The target was the P2 phage tail completion protein R (GpR), with this sequence: MSKLQCLTQFLKANLPERVWKTEFTSEMDEIQFIPAQKEVGLDQYQMLIQKFEAVIAWGRFPYRELDPRYIPLLINAWLAEQDNVLGESNLEQEPPSMTVDVDGETAVVVVTLSLAEPIVMKEDTLGIIPFEGKKWSIVDPQIGFAEHADIYRDVKDDN

The starting design was a minibinder of 92 residues: SLRAIVDAAQNAAELARRRKDQGRRDMVKFVKSLLVQNEGVIEAAIELTDEPKRGERLFKELKQTRDHEERLEIAEELLELLEDFVEEEERR

Modelled complex:
């Protein structure tokens, strides 16, 4: 499961239901793959860091019922418990941004932040990646078996 | 619904035009996200417009363009095409 999917699930678990019926989107933008090779286990090898801009937005946030400042508070609480991949790798990190545009009884809220996660491969004789005289496969992300949450219009392949 | 997606995207595009710097970039990213994450509905609608090939090119360009000013212009053209279709549907 990507860090974006994890963050999105964390937000869903901690914000009220009415927030999620509001033209919500969650997307990875400006994806980069940065060489960052190191051994990370007996059979595992980190090849890359995937860095991206997470874009998380609500089209009709109910700001009169819920203070939108809960969003950056929740995000920062979540970030505090994550490995600091960006800082440990000396990668450029833009501060999180929140843009709020009030329109009558609701607001458009857009949050952007930099996220990064390592891409790790494991030795696998059936793998398709040839490296250092061996064959490798990607380390499987954790796969949630449940139907992905239908967080407004995210059914297609937002995972 | 298509009307809801188009309305939300048009509103975000208008907000983008009134903002500068990061706020503008944020709104343009939201416009793209609304259209791309609903691509099944959007592609189906494009096929039913008066200019399906132009709509397909605009949508492809929306996904590929990284410059936020160009992306906003592309999105606005696509939204005009989609709005014409939505208005036609609503007359029924």
């Amino acid at each position: 499961m990507s860090k974006l999917q994890c963050l999105t699930q964390f937000l869903k678990a901690n914000l009220p239901e009415r927030v999620w019926k509001t033209e919500f989107t969650s997307e990875m933008d400006e994806i980069q793959f940065i060489p960052a090779q190191k051994e990370v286990g007996l059979d595992q090898y980190q090849m890359l860091i995937q860095k991206f801009e997470a874009v998380i937005a609500w089209g009709r946030f109910p700001y009169r019922e819920l203070d939108p400042r809960y969003i950056p508070l929740l995000i920062n609480a979540w970030l505090a418990e994550q490995d600091n991949v960006l800082g440990e790798s000396n990668l450029e990190q833009e501060p999180p941004s929140m843009t709020v545009d009030v329109d009558g009884e609701t607001a458009v809220v857009v949050v952007t932040l930099s996220l990064a996660e390592p891409i790790v491969m494991k030795e696998d004789t059936l793998g398709i990646i040839p490296f250092e005289g061996k064959k490798w496969s990607i380390v499987d992300p954790q796969i949630g078996f449940a139907e992905h949450a239908d967080i407004y219009r995210d059914v297609k392949d937002d995972n | 619904s298509l009307r809801a997606i188009v309305d939300a995207a048009q509103n975000a595009a208008e907000l983008a035009r009134r903002r500068k710097d990061q706020g503008r970039r944020d709104m343009v990213k939201f416009v793209k996200s609304l259209l791309v994450q609903n691509e099944g509905v959007i592609e189906a609608a494009i096929e039913l417009t008066d200019e399906p090939k132009r709509g397909e090119r605009l949508f492809k360009e929306l996904k590929q363009t990284r410059d936020h000013e160009e992306r906003l212009e592309i999105a606005e053209e696509l939204l005009e095409l989609l709005e014409d279709f939505v208005e036609e549907e609503e007359r029924r």

Nobody measured binding here; every structure and outcome came from a computational prediction.

The first trial put valine in place of Phe30, in the binder's second helix, and predicted binding was sharply reduced. The phenylalanine had rested on a broad patch of the target formed by Thr25, Ala57, Trp58, Gly59, Val108 and Val110. With valine, the binder could no longer be placed reliably on the target. A short, branched side chain probably could not cover the largely nonpolar surface that the ring had spanned. The starting design remained the running best.

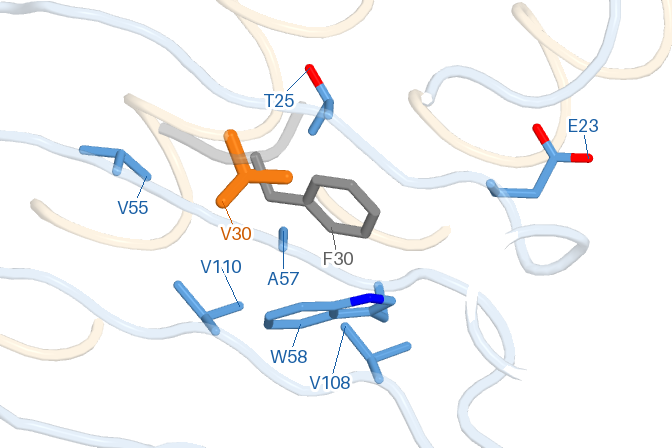
Valine (orange, new) in place of Phe30 (gray, old), with target residues in blue, including Thr25, Ala57, Val108 and Val110. Each close-up shows one of several predicted models, with close polar atoms joined by dashes; the text goes by what most predictions agree on, which may be fewer bonds.

Threonine in place of Asn38, further along that helix, was predicted to be neutral. The asparagine had no consistent partner, whereas threonine touched the target's Ile151, and binder Arg25 gained salt bridges to target Glu30 and Glu53. These extra contacts brought no clear advantage, and Asn38 stayed.

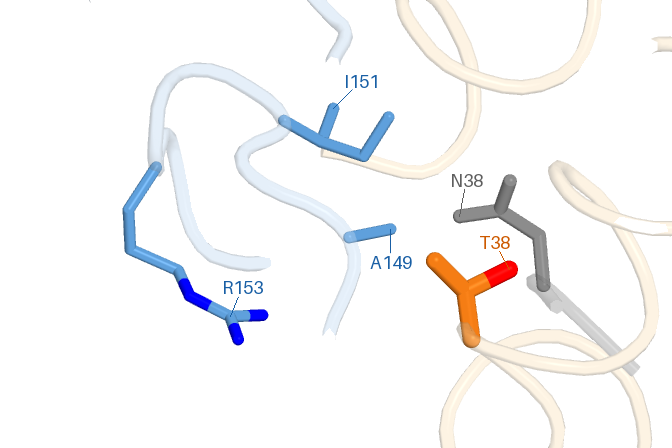
Threonine in place of Asn38, with target Ala149, Ile151 and Arg153.

Next came tyrosine in place of Phe85, in the binder's fourth helix, and predicted binding improved. Neither ring made lasting contact with the target. Elsewhere, binder Gln37 gained a hydrogen bond to the backbone of target Phe24 and settled against target Glu27, which lost its salt bridge to binder Lys32 and its hydrogen bond to binder Ser33. The effect may have been indirect, and these exchanges did not clearly explain it. The Tyr85 design became the running best.

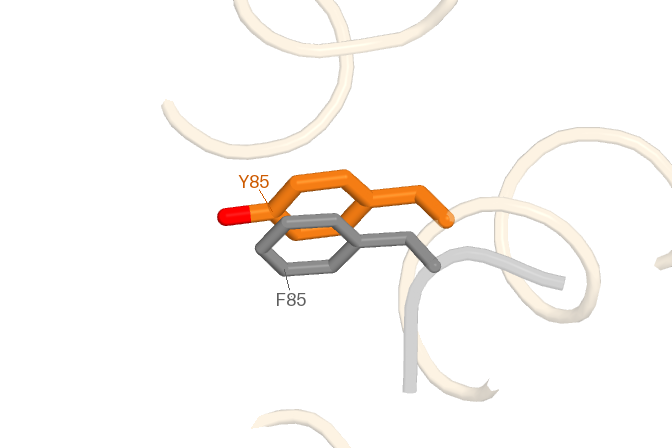
Tyrosine in place of Phe85, with no target residue near enough to be drawn.

In the binder's first helix, tyrosine in place of Leu15 was predicted to be strongly deleterious. Leucine had fitted against the target's Asp101 and Val108, but with tyrosine no dependable arrangement of the complex emerged. The long, rigid ring may have been too bulky for that space. The replacement was dropped.

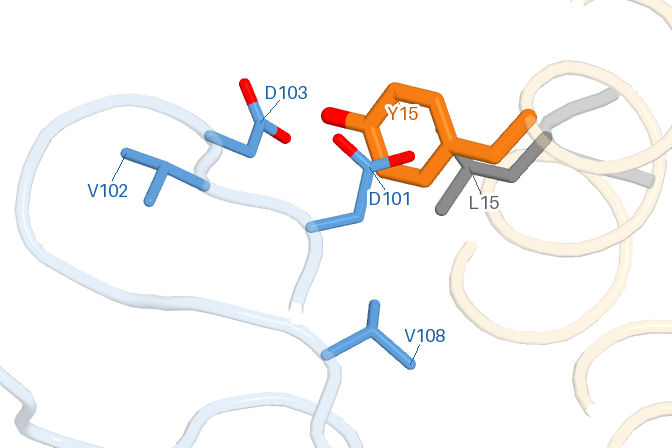
Tyrosine in place of Leu15, with target Asp101, Val102, Asp103 and Val108.

Isoleucine in place of the same Leu15 was predicted to boost binding. Like leucine, it lay against target Asp101 and Val108. Nearby, binder Arg18 gained a salt bridge to that aspartate, while binder Met27 traded its contact with it for one with target Thr99. Isoleucine has leucine's size but branches closer to the backbone, so it plausibly kept the nonpolar fit while letting its neighbours settle differently. Ile15 joined Tyr85 in the running best.

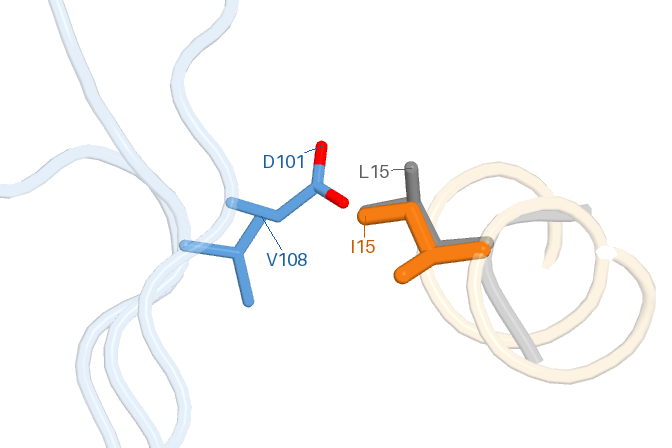
Isoleucine in place of Leu15, beside target Asp101 and Val108.

With methionine in place of Asp26, in the binder's second helix, predicted binding was reduced. The aspartate had formed hydrogen bonds with Ser97, Thr99 and Thr112, a cluster of hydroxyl-bearing residues on the target's strands. Methionine spread over these residues and their neighbours without making those bonds. Binder Arg18 also lost its salt bridge, and binder Arg19 its hydrogen bond to the backbone of target Val100. Wider packing apparently could not substitute for a carboxylate matched to hydroxyl groups, and Asp26 was kept.

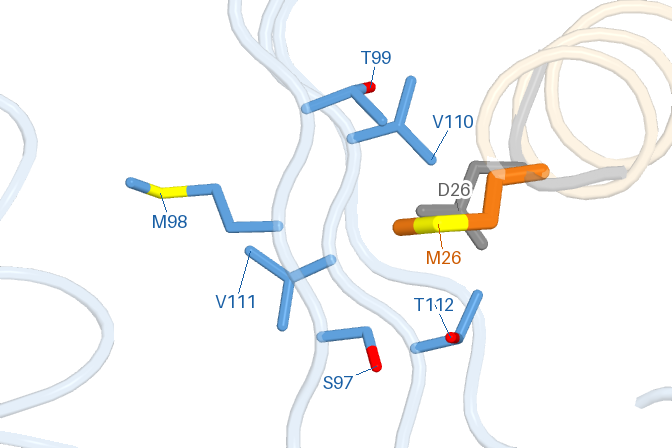
Methionine in place of Asp26, with target residues including Ser97, Thr99, Val110 and Thr112.

Proline in place of Asp26 was predicted to diminish binding greatly. It still touched target Thr99 and Val110, but the aspartate's hydrogen bonds were again gone, and binder Arg18 and Arg19 again lost contacts. Proline also lacks the backbone amide hydrogen that helps hold a helix together, which may be why it fared worse than methionine. The running best did not change.

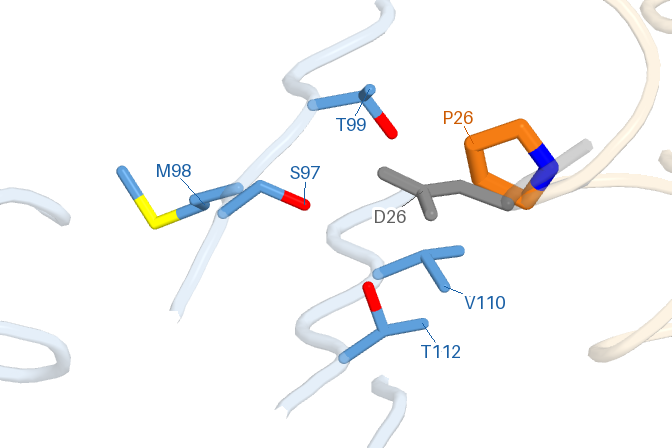
Proline in place of Asp26, with target Ser97, Met98, Thr99, Val110 and Thr112.

Glutamate in place of Arg71, in the binder's fourth helix, was predicted to be highly deleterious. Arginine had made a salt bridge with the target's Asp29, while glutamate found no stable partner. Binder Arg25 and Lys29 picked up salt bridges, but binder Arg19 and Gln22 lost contacts along the target's stretch from Ser97 to Val100. Reversing the charge near target Asp29 and Glu30 likely turned attraction into repulsion. Arg71 was retained.

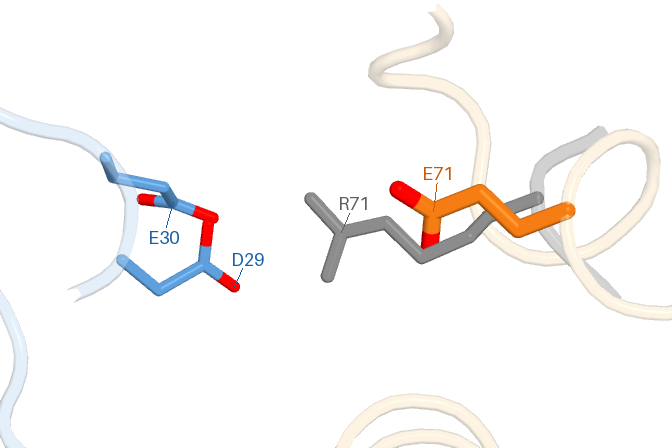
Glutamate in place of Arg71, with target Asp29 and Glu30.

Back on the second helix, histidine in place of Lys32 reduced predicted binding. This lysine had also paired with target Asp29, whereas histidine only grazed target Glu27. Once more, binder Arg25 and Lys29 gained salt bridges as binder Arg19 and Gln22 lost contacts. Being shorter and mostly uncharged at neutral pH, histidine was presumably a poor partner for this acidic region, and it was not carried forward.

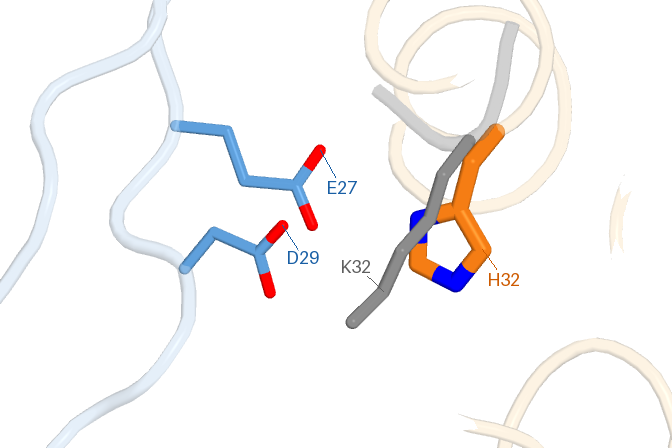
Histidine in place of Lys32, with target Glu27 and Asp29.

Leucine in place of Ala8, in the first helix, was predicted to diminish binding. It preserved alanine's contact with target Glu23 and also reached target Gly59, but binder Phe30 lost touch with both Gly59 and Thr25 of the target. The larger side chain seemed to gain its contact by crowding the aromatic ring. Alanine stayed.

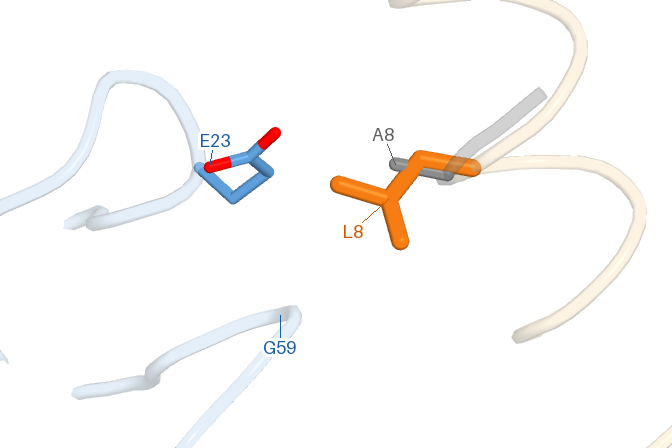
Leucine in place of Ala8, beside target Glu23 and Gly59.

Tyrosine in place of Phe30, in the second helix, was predicted to be beneficial. The ring still covered target Thr25, Ala57, Gly59, Val108 and Val110, though no longer Trp58, and the residue now formed hydrogen bonds to the backbone of target Glu23 and Gly59. The likely advantage was that tyrosine kept the broad packing surface that valine lacked, while its hydroxyl reached polar backbone atoms at the rim of the patch. Tyr30 entered the running best alongside Ile15 and Tyr85.

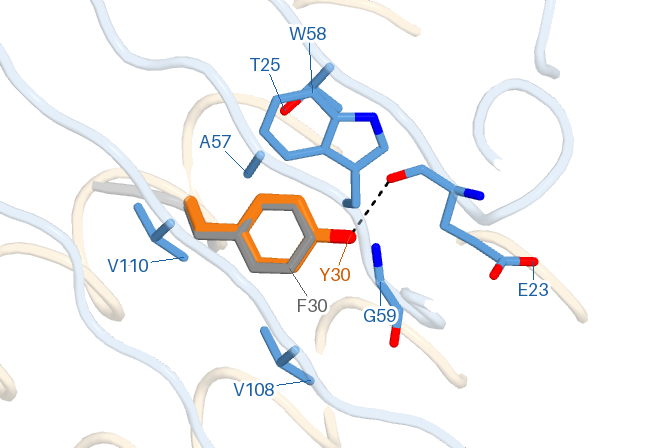
Tyrosine in place of Phe30, with target residues including Glu23, Thr25, Ala57, Gly59 and Val108.

With tyrosine in place of Ala4, early in the first helix, predicted binding was essentially unchanged. Alanine had only brushed target Glu23, and the much larger ring merely skimmed that residue and target Thr22. The position appeared too peripheral for the added bulk to matter, and the replacement was not kept.

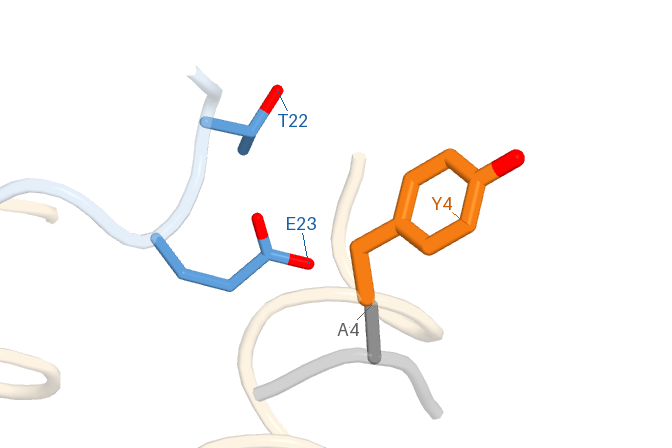
Tyrosine in place of Ala4, with target Thr22 and Glu23.

Serine in place of Gln22, near the start of the second helix, was predicted to be neutral. Glutamine had leaned on target Ser97, and the shorter serine made no persistent contact, which suggested that this interaction contributed little. The running best kept its glutamine.

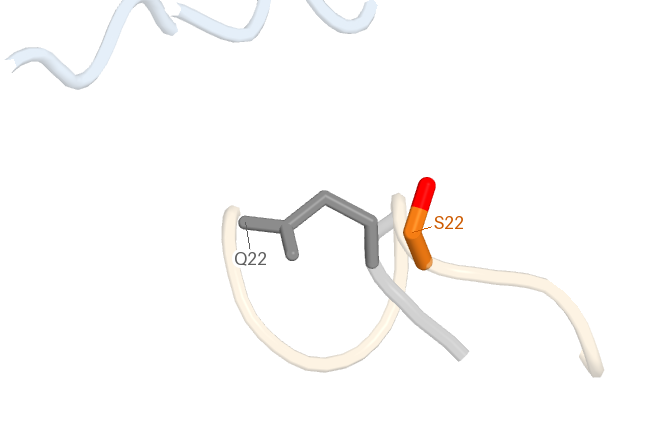
Serine in place of Gln22, with the old binder overlaid on the new pose and no target residue close enough to draw.

Glycine in place of Tyr30 reduced predicted binding severely. The ring's packing and the hydrogen bonds to the target's backbone vanished, leaving only a faint touch on target Val110. The binder shifted, and although it picked up contacts elsewhere, its Ser33 and Leu34 came away from target Thr25 and its Gln37 lost the bond to target Phe24. Together with the valine trial, this pointed to the ring as an anchor for the second helix, which flexible glycine may also have weakened. Tyr30 remained.

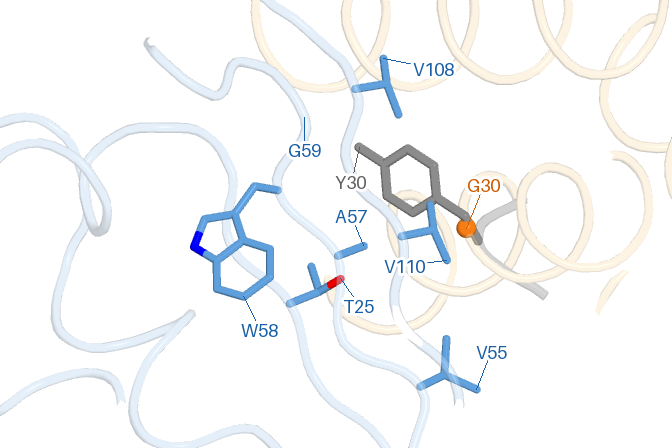
Glycine in place of Tyr30, with target residues including Thr25, Ala57, Gly59, Val108 and Val110.

Tyrosine in place of Gln37, late in the second helix, left predicted binding about the same. Glutamine had hydrogen-bonded to the backbone of target Phe24 and Ser26 while lying against Thr25 and Glu27. Tyrosine gave up those bonds and lay along target Thr25, Ser26 and Glu27, so ring packing perhaps made up for the loss. It was not adopted.

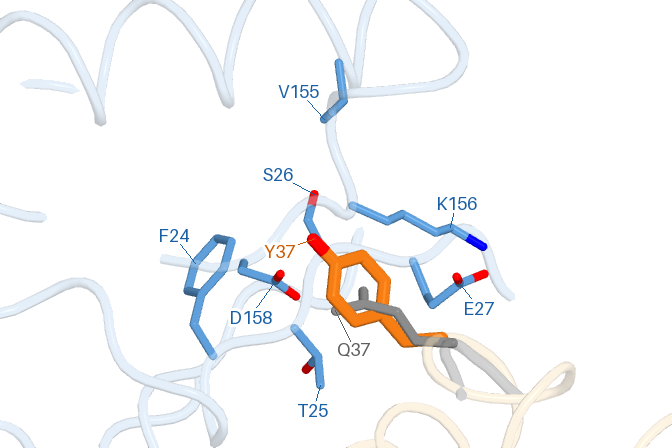
Tyrosine in place of Gln37, with target residues including Phe24, Thr25, Ser26 and Glu27.

The best design overall therefore carried isoleucine in place of Leu15, tyrosine in place of Phe30 and tyrosine in place of Phe85. Its predicted binding was greatly improved over the start, and its interface was modelled with confidence.

This was its sequence: SLRAIVDAAQNAAEIARRRKDQGRRDMVKYVKSLLVQNEGVIEAAIELTDEPKRGERLFKELKQTRDHEERLEIAEELLELLEDYVEEEERR

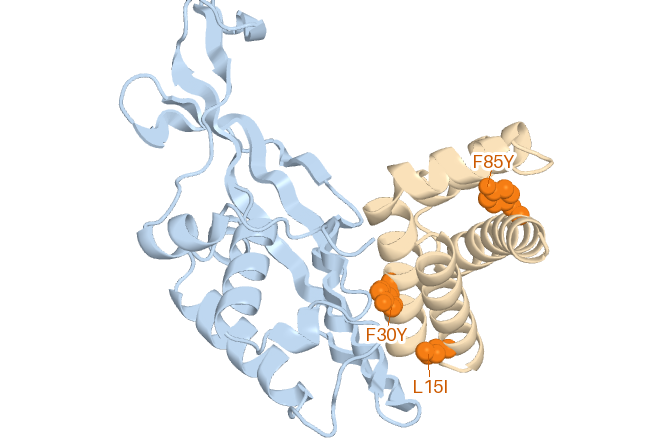
The whole final complex, with the target in pale blue, the binder in pale orange, and the side chains of Ile15, Tyr30 and Tyr85 as orange spheres.

What, then, did this target want from a binder? The predictions favored a helix laid across its strands and anchored by an aromatic ring at binder position 30. Tyrosine did best there, covering the patch around target Ala57, Val108 and Val110 while bonding to the adjacent backbone. They also favored aspartate at binder position 26, facing target Ser97, Thr99 and Thr112, and long, positively charged side chains at binder positions 32 and 71, facing target Asp29. At binder position 15 the preference was for an aliphatic side chain, isoleucine over leucine, and at position 8 for a small one. Tyrosine was favored at position 85, away from the interface, for reasons that remained unclear, while positions 4, 22, 37 and 38 each tolerated the one replacement tried.

The predictions argued against removing the binder's ring at position 30, adding bulk at 8 or 15, giving up the hydrogen bonds at 26, especially for proline, and removing or reversing the positive charges opposite target Asp29. They favored keeping these matches of shape and chemistry intact over simply collecting more contacts.